# Nanobody design against a cupin type-2 domain-containing protein

Target sequence: MGIEHSHHLENPNATTPPPKLELISSVPMPPVPDNAEAMTILVTLPPGSAGNPPHRHTGPAFGYMIKGEMIFELEGEPQRVVKAGESFWEPGGDVIHYQDANNLPGAETAFVVTMFGVAGQPMLIPVSAEELEERRDRRAPRP

Starting nanobody, numbered sequentially along the chain: EVQLVESGGGLVQAGGSLRLSCVASGITLSDRILAWYRQPPGNERDWVATIMGTRPNSADSVKGRFTVSRDNAKNTLYLQMNSLEPEDTATYYCWDLNSVIWGQGTLVTVSS

In silico complex, binder last:
Amino acid sequence: MGIEHSHHLENPNATTPPPKLELISSVPMPPVPDNAEAMTILVTLPPGSAGNPPHRHTGPAFGYMIKGEMIFELEGEPQRVVKAGESFWEPGGDVIHYQDANNLPGAETAFVVTMFGVAGQPMLIPVSAEELEERRDRRAPRP
Amino acid sequence: EVQLVESGGGLVQAGGSLRLSCVASGITLSDRILAWYRQPPGNERDWVATIMGTRPNSADSVKGRFTVSRDNAKNTLYLQMNSLEPEDTATYYCWDLNSVIWGQGTLVTVSS
């Protein structure tokens, strides 16, 4: 009879599985300022929503998709679809975030975003119509 | 379920003042990123002012003249408009960034 089988029994706590850890994202980011604040918001996009108007973040922002699908577009980059379980990020600063539209005509899309910035200062700044017109040539061609 | 209702628009002389209100129902405004946008006749909607927590910010074209504020007890967002100019003529909308919802708008006409 195998004595090896009795060694399997020395860990009676093995009935509780360990937590599962999965790396979703790791990015090189701009430095965090000395007097920094982090702010987390929840965004819920109604079915078929065009999303929020164009804006910029004053510092880096990191998002995670809770459900649905978002059309994500930064100035100078082609738009892409980000799906539930995926993350996204933006460096902030001068870069315009053009779209966070809901890619689902019949369902909600939701995500959280953690923004970093200087404490007490704005972290998200919408872009005026005048600036959007001035910068239109910086936007990547759309499909 | 969620509704934003703007009011306080009207006709005003250049140099005058006006206060817009945006009353929310179905949500509590206290923890939201809220904004005012305006749509001048024949033009696209344009950003006016945003409030994030207790931090207001305004577009350069209205900075120093318009002030956004929030009264959590009344569940109301305000836009105080001073030193009005004819180019401020527009339909003004409030916007909730968190739920991506517009109000119906309130018309402001500034006469010279």
């Amino acid at each position: 009879m195998g004595i090896e089988h009795s060694h399997h029994l020395e860990n009676p706590n093995a009935t509780t599985p360990p937590p599962k850890l999965e790396l979703i994202s790791s990015v090189p980011m701009p430095p965090v300022p000395d007097n920094a604040e982090a702010m987390t918001i929840l965004v819920t996009l109604p079915p078929g929503s065009a999303g929020n108007p164009p804006h910029r973040h004053t510092g880096p922002a990191f998002g995670y998709m809770i459900k649905g699908e978002m059309i994500f577009e930064l100035e100078g980059e082609p738009q892409r679809v980000v799906k539930a379980g995926e993350s996204f990020w933006e460096p902030g600063g001068d870069v315009i975030h053009y779209q966070d539209a809901n890619n689902l005509p019949g369902a909600e899309t939701a995500f959280v975003v953690t923004m970093f910035g200087v404490a007490g200062q704005p972290m998200l700044i919408p872009v005026s119509a005048e600036e959007l017109e001035e910068r239109r040539d910086r936007r990547a061609p759309r499909p | 379920e969620v509704q934003l209702v703007e009011s306080g628009g009207g006709l005003v002389q250049a140099g005058g003042s006006l206060r817009l209100s945006c009353v929310a129902s179905g949500i509590t405004l206290s923890d939201r990123i809220l904004a005012w946008y305006r749509q001048p006749p024949g033009n696209e909607r344009d950003w006016v002012a945003t409030i994030m927590g207790t931090r207001p910010n305004s577009a350069d074209s209205v900075k120093g003249r318009f002030t956004v504020s929030r009264d959590n007890a009344k569940n109301t967002l305000y836009l105080q408009m001073n030193s009005l100019e004819p180019e401020d003529t527009a339909t003004y909308y409030c916007w909730d960034l968190n739920s991506v919802i517009w109000g119906q708008g309130t018309l402001v006409t500034v006469s010279s």

All structures here are computed, so every effect on binding is a prediction rather than a measurement.

## 1. L97V/N98I

Modeling suggests that with L97V/N98I the binder loses much of its affinity. In the starting design, our first reference, CDR3 residue L97 rests against target N52 and L124, while N98 hydrogen-bonds to the backbone of target L42 and pairs backbone to backbone with T44. The variant cannot be placed reliably on the target, and neither change can be blamed alone.

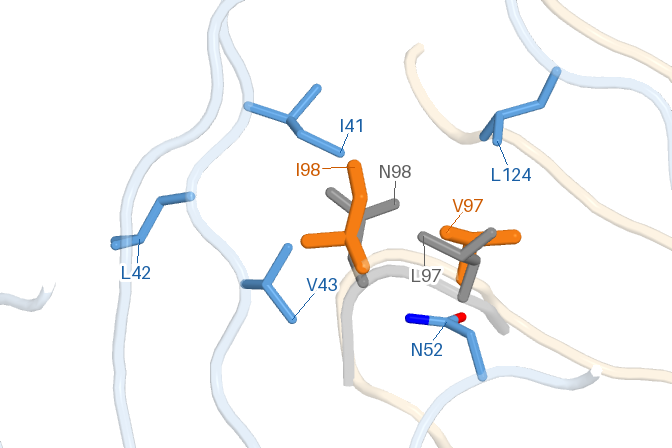
L97V/N98I near target L42, N52 and L124, with old side chains gray, new ones orange and target residues blue. These views use one predicted model apiece and draw its polar contacts as dashes; the discussion ignores those that don't recur across predictions.

## 2. R55I

For R55I, the predicted call is sharply reduced binding. In CDR2, R55 forms a salt bridge with target E37, lies against G120 and Q121, and hydrogen-bonds to the Q121 backbone. A short, branched isoleucine side chain can supply neither polar interaction, but the variant's pose is too uncertain to confirm a cause.

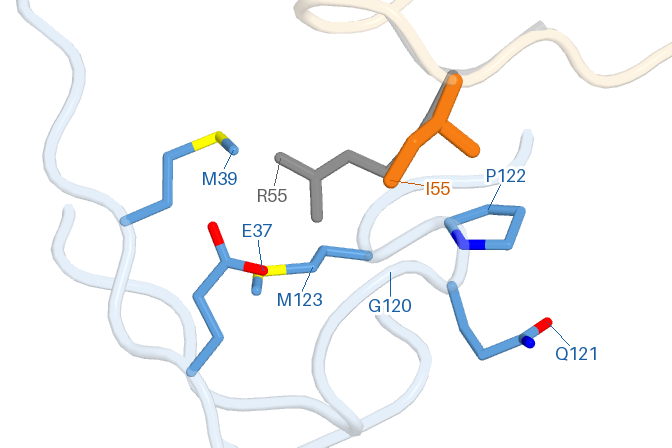
R55I laid onto the reference pose, near target E37, G120 and Q121.

## 3. R55P/N98D

The predicted outcome for R55P/N98D, compared with the reference, is a large loss. Proline removes the charge facing target E37 and restricts the CDR2 backbone, while aspartate brings a negative charge near target L42. Either could hurt, and no dependable pose emerges. The starting design remains the reference.

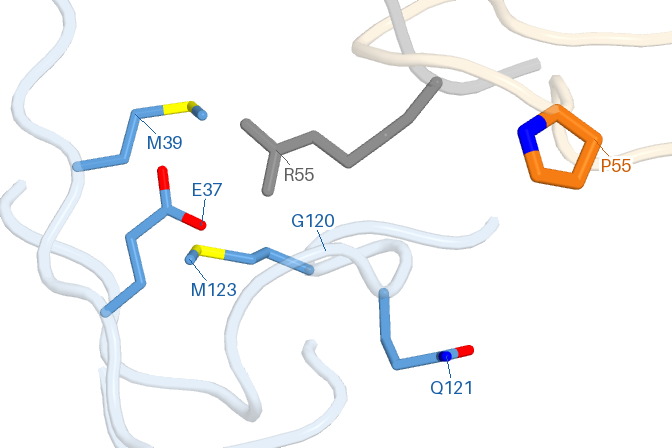
R55P laid onto the reference pose, beside target E37, M39 and Q121.

## 4. I33V/L97F

Under I33V/L97F, the interface is expected to become stronger. In CDR1, V33 touches target I41 as isoleucine does. F97 keeps leucine's contacts with target N52 and L124, reaches P53 and P126, and adds a backbone hydrogen bond to N52. Aromatic rings sit well against prolines, a plausible source of the gain, although neither change is tested alone. Both carry forward into the new reference.

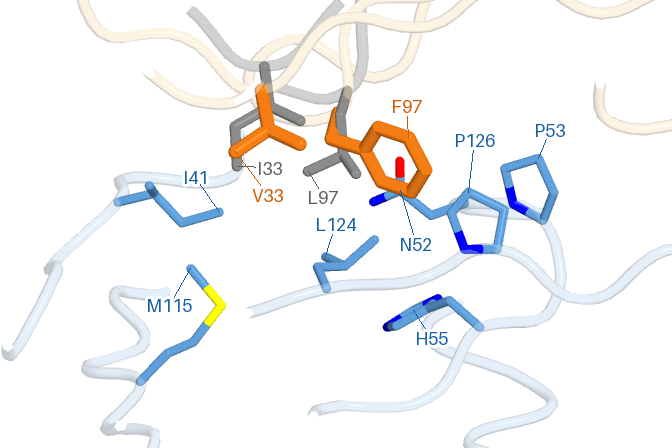
I33V/L97F among target I41, N52, P53, L124 and P126.

## 5. N98W

The N98W variant is predicted to bind far less tightly than the reference. Tryptophan exchanges the hydrogen bonds to target L42 and T44 for hydrophobic contact with I41, M115 and L124. Binder R55 gains a bond to the target G120 backbone, but binder V33, W47 and M52 all lose some packing. The large ring apparently disrupts the pairing with the target strand and unsettles the wider interface.

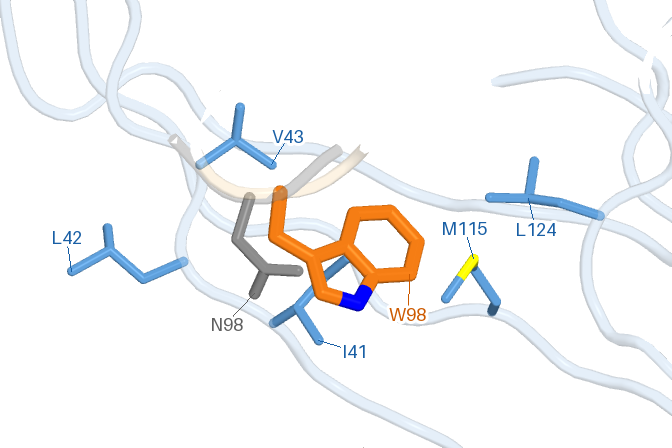
N98W beside target I41, L42, M115 and L124.

## 6. R55Y/N98G

Modeling suggests that with R55Y/N98G the binder roughly retains its affinity. Y55 touches only target G120, giving up E37 and Q121. G98 loses the bond to target L42 but keeps the backbone pairing with T44, which needs no side chain. The salt bridge and the L42 bond thus seem dispensable in this combination. The reference is unchanged.

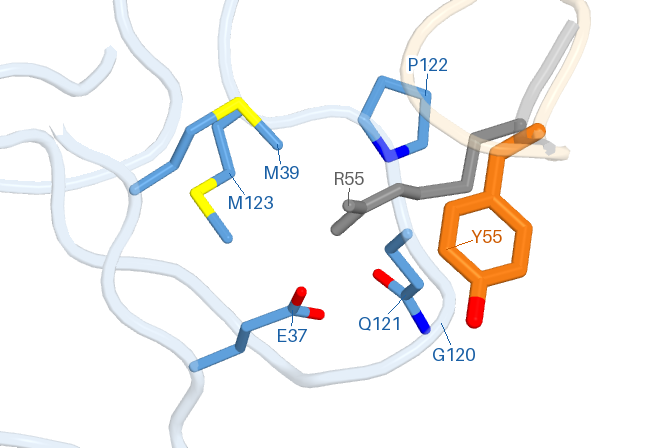
R55Y near target E37, G120 and Q121.

## 7. M52Q/V100I

For M52Q/V100I, the prediction is reduced binding. In CDR2, M52 nestles among target M39, M115, P122, M123 and L124. Glutamine keeps only M39 and M123, adding a bond to the M123 backbone. In CDR3, I100 keeps valine's contacts with target L45 and G51 but trades N52 for V43. Binder V33, W47 and N57 also lose contacts, so poorer packing may outweigh the new bond.

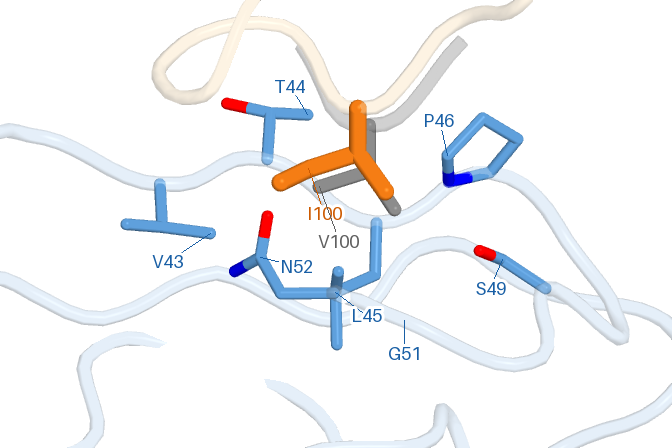
V100I among target V43, L45, G51 and N52.

## 8. T50S/F97Y

Against the reference, the computed outcome for T50S/F97Y is a loss. CDR2 position 50 touches target P126 as either threonine or serine. Y97 preserves phenylalanine's interactions with target N52, P53 and L124 but no longer meets P126. Removing a methyl group and adding a hydroxyl may each suit this nonpolar patch poorly.

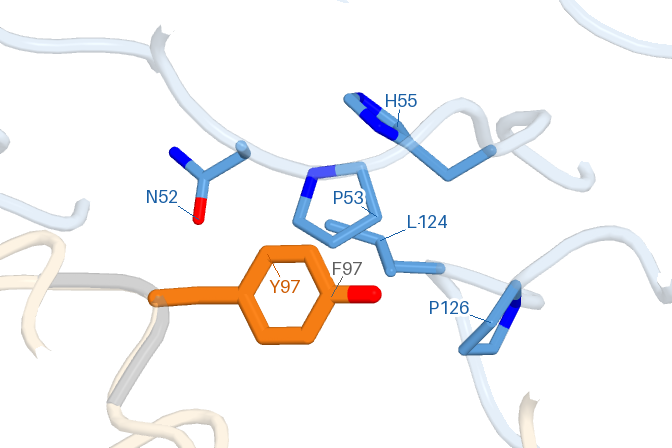
F97Y among target N52, P53, L124 and P126.

## 9. N57L/V100H

Under N57L/V100H, the modeled interface becomes much weaker. L57 in CDR2 keeps target P122 and adds I125. H100 extends valine's contacts to target V43 and P46 and hydrogen-bonds to S49 and N52. However, binder W47 loses target I125, and binder F97 loses both P126 and its backbone bond to N52. The new contacts seem to come at the expense of more valuable ones.

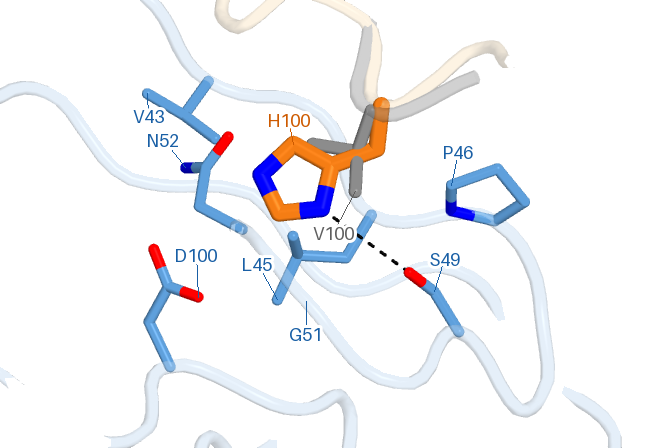
V100H beside target V43, L45, P46, S49 and N52.

## 10. N98D

The N98D variant is expected to bind less tightly than the reference. The pairing with target T44 survives, but the bond to the L42 backbone disappears, consistent with aspartate lacking asparagine's donor group. Glycine loses that bond too in variant 6 without a net penalty, so the likelier problem is a negative charge beside the target backbone.

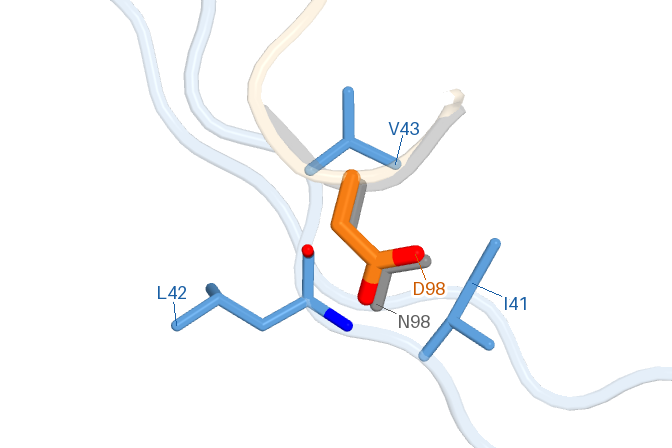
N98D next to target I41, L42 and V43.

## 11. R55S

Modeling suggests that R55S costs the binder affinity. Serine touches target Q121 and bonds to the G120 backbone, but loses the E37 salt bridge and the bond to Q121. Since tyrosine also forgoes both in variant 6, serine's small size may matter more than its lack of charge.

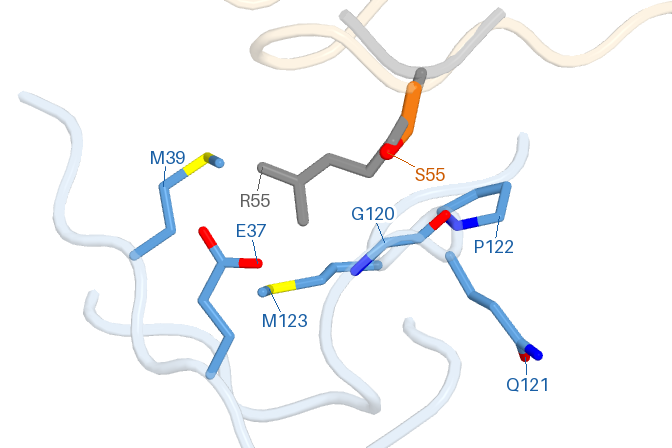
R55S near target E37, G120 and Q121.

## 12. M52E

For M52E, the predicted call is enhanced binding. Glutamate gives up methionine's packing with target M115 and L124, stays against M39, P122 and M123, and hydrogen-bonds to the backbone of both M123 and L124. A carboxylate can accept bonds from neighboring backbone NH groups, which may explain the gain; glutamine in variant 7 bonds only to M123. This variant becomes the reference.

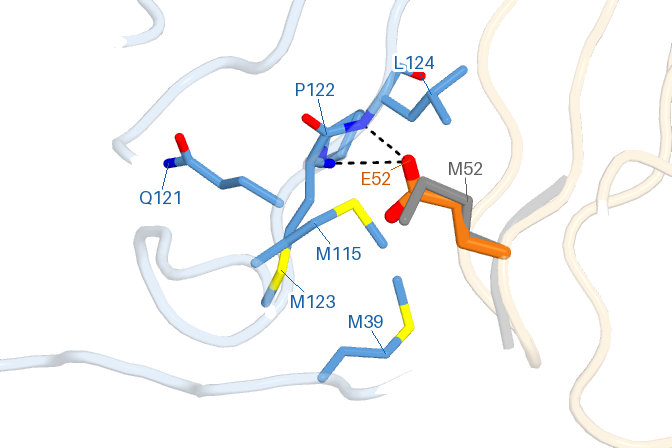
M52E among target M39, P122, M123 and L124.

## 13. W95H/V100A

Relative to the reference, the predicted outcome for W95H/V100A is a large gain. In CDR3, H95 keeps tryptophan's hydrogen bond to target N52 and its contact with P53, while shedding the packing against G51 and N52. A100 stays on target G51 and N52 but releases L45 and P46. Meanwhile, binder I101 reaches target P46, and binder F97 picks up P53 again.

Smaller side chains may let the loop settle more comfortably, though the credit cannot be divided between them. Both changes enter the reference.

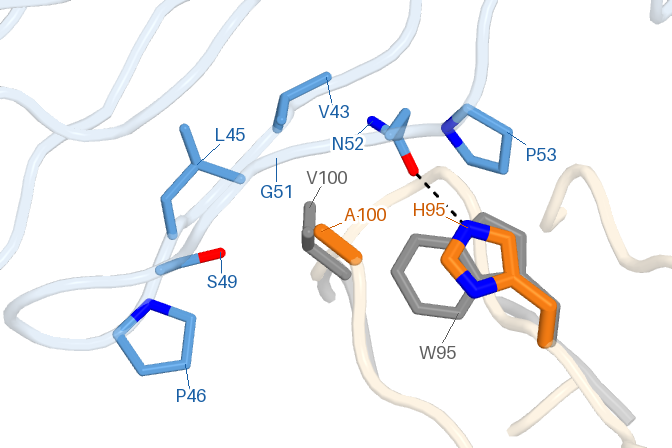
W95H/V100A near target L45, P46, G51, N52 and P53.

## 14. E52W/R55Q

Under E52W/R55Q, the interface is predicted to weaken. W52 lies against target M39, M115, M123 and L124 but lacks glutamate's bonds to the backbone. Q55 retains only arginine's contact with target G120. In addition, binder T50 gains target P126 while binder W47 loses I125. Extra hydrophobic surface apparently fails to repay the polar interactions lost across CDR2.

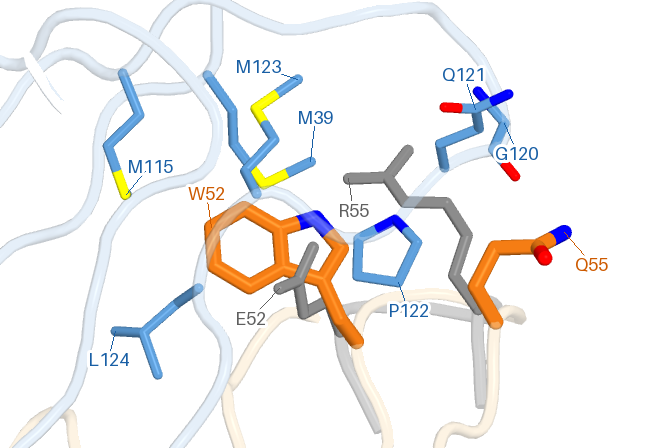
E52W/R55Q beside target M39, M115, G120, M123 and L124.

## 15. N57F/S99Y

By prediction, the N57F/S99Y variant should bind less tightly than the reference. S99 in CDR3 only grazes the target, whereas Y99 rests on target T44 and P46 and hydrogen-bonds to E108. F57 keeps target P122 and adds Q121. Yet binder R55 loses its packing with target G120 and Q121, and binder W47 loses I125, suggesting that the new rings displace established contacts.

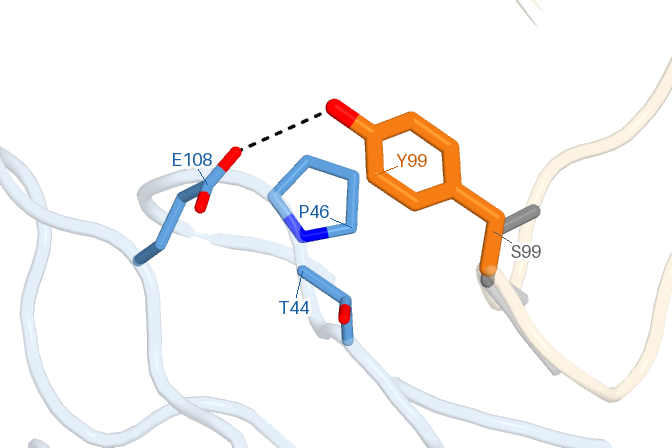
S99Y with target T44, P46 and E108.

## 16. R55Y

Modeling suggests that with R55Y alone the binder keeps about the same affinity. Tyrosine again touches only target G120, dropping arginine's interactions with E37 and Q121, and binder W47 loses target I125. The contacts do not explain why this costs so little. The reference keeps R55.

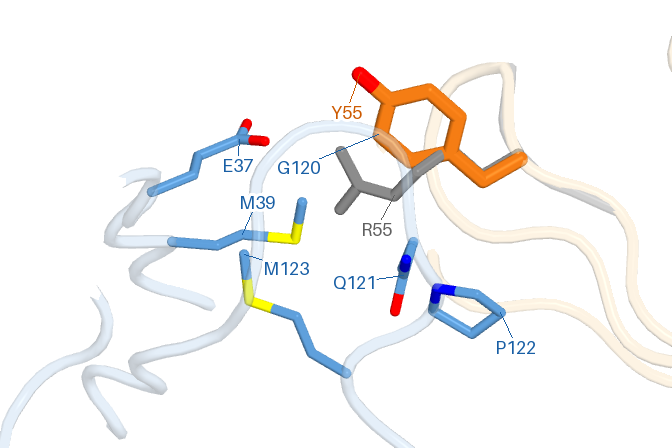
R55Y beside target E37, G120 and Q121.

## What the target wants from a binder

The best design is variant 13, which carries I33V/M52E/W95H/L97F/V100A. Its interface is modeled with confidence, and it is predicted to bind far better than the starting nanobody.

Final sequence: EVQLVESGGGLVQAGGSLRLSCVASGITLSDRVLAWYRQPPGNERDWVATIEGTRPNSADSVKGRFTVSRDNAKNTLYLQMNSLEPEDTATYYCHDFNSAIWGQGTLVTVSS

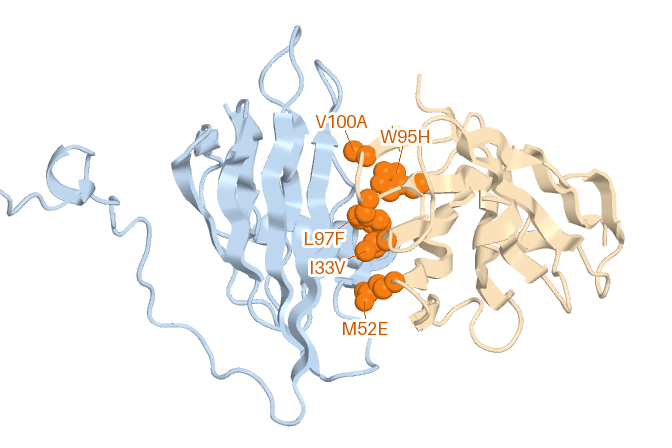
The final complex, with the target pale blue, the binder pale orange and side chains that differ from the start as orange spheres.

In the binder's CDR3, the predictions favor phenylalanine at 97, against target N52, P53, L124 and P126, together with histidine at 95 to bond with N52 and a small alanine at 100. These preferences all come from paired changes. Position 98 should preserve the backbone pairing with target T44: asparagine suits it and glycine appears tolerable, while aspartate and tryptophan are disfavored.

In CDR2, they favor glutamate at 52, bonding to the backbone of target M123 and L124. Position 55 accepts arginine or tyrosine but fares poorly with serine or isoleucine, so reach may matter more than the salt bridge. Binder N57 on target P122, and the framework contacts of Y37, D46, W47 and W102, persist in the best design, although those framework residues are never varied.

The predictions generally discourage adding bulk at binder positions 57, 99 and 100. The variants that do so gain local contacts but lose others, including the one between binder W47 and target I125, so each new contact has to be weighed against what it displaces.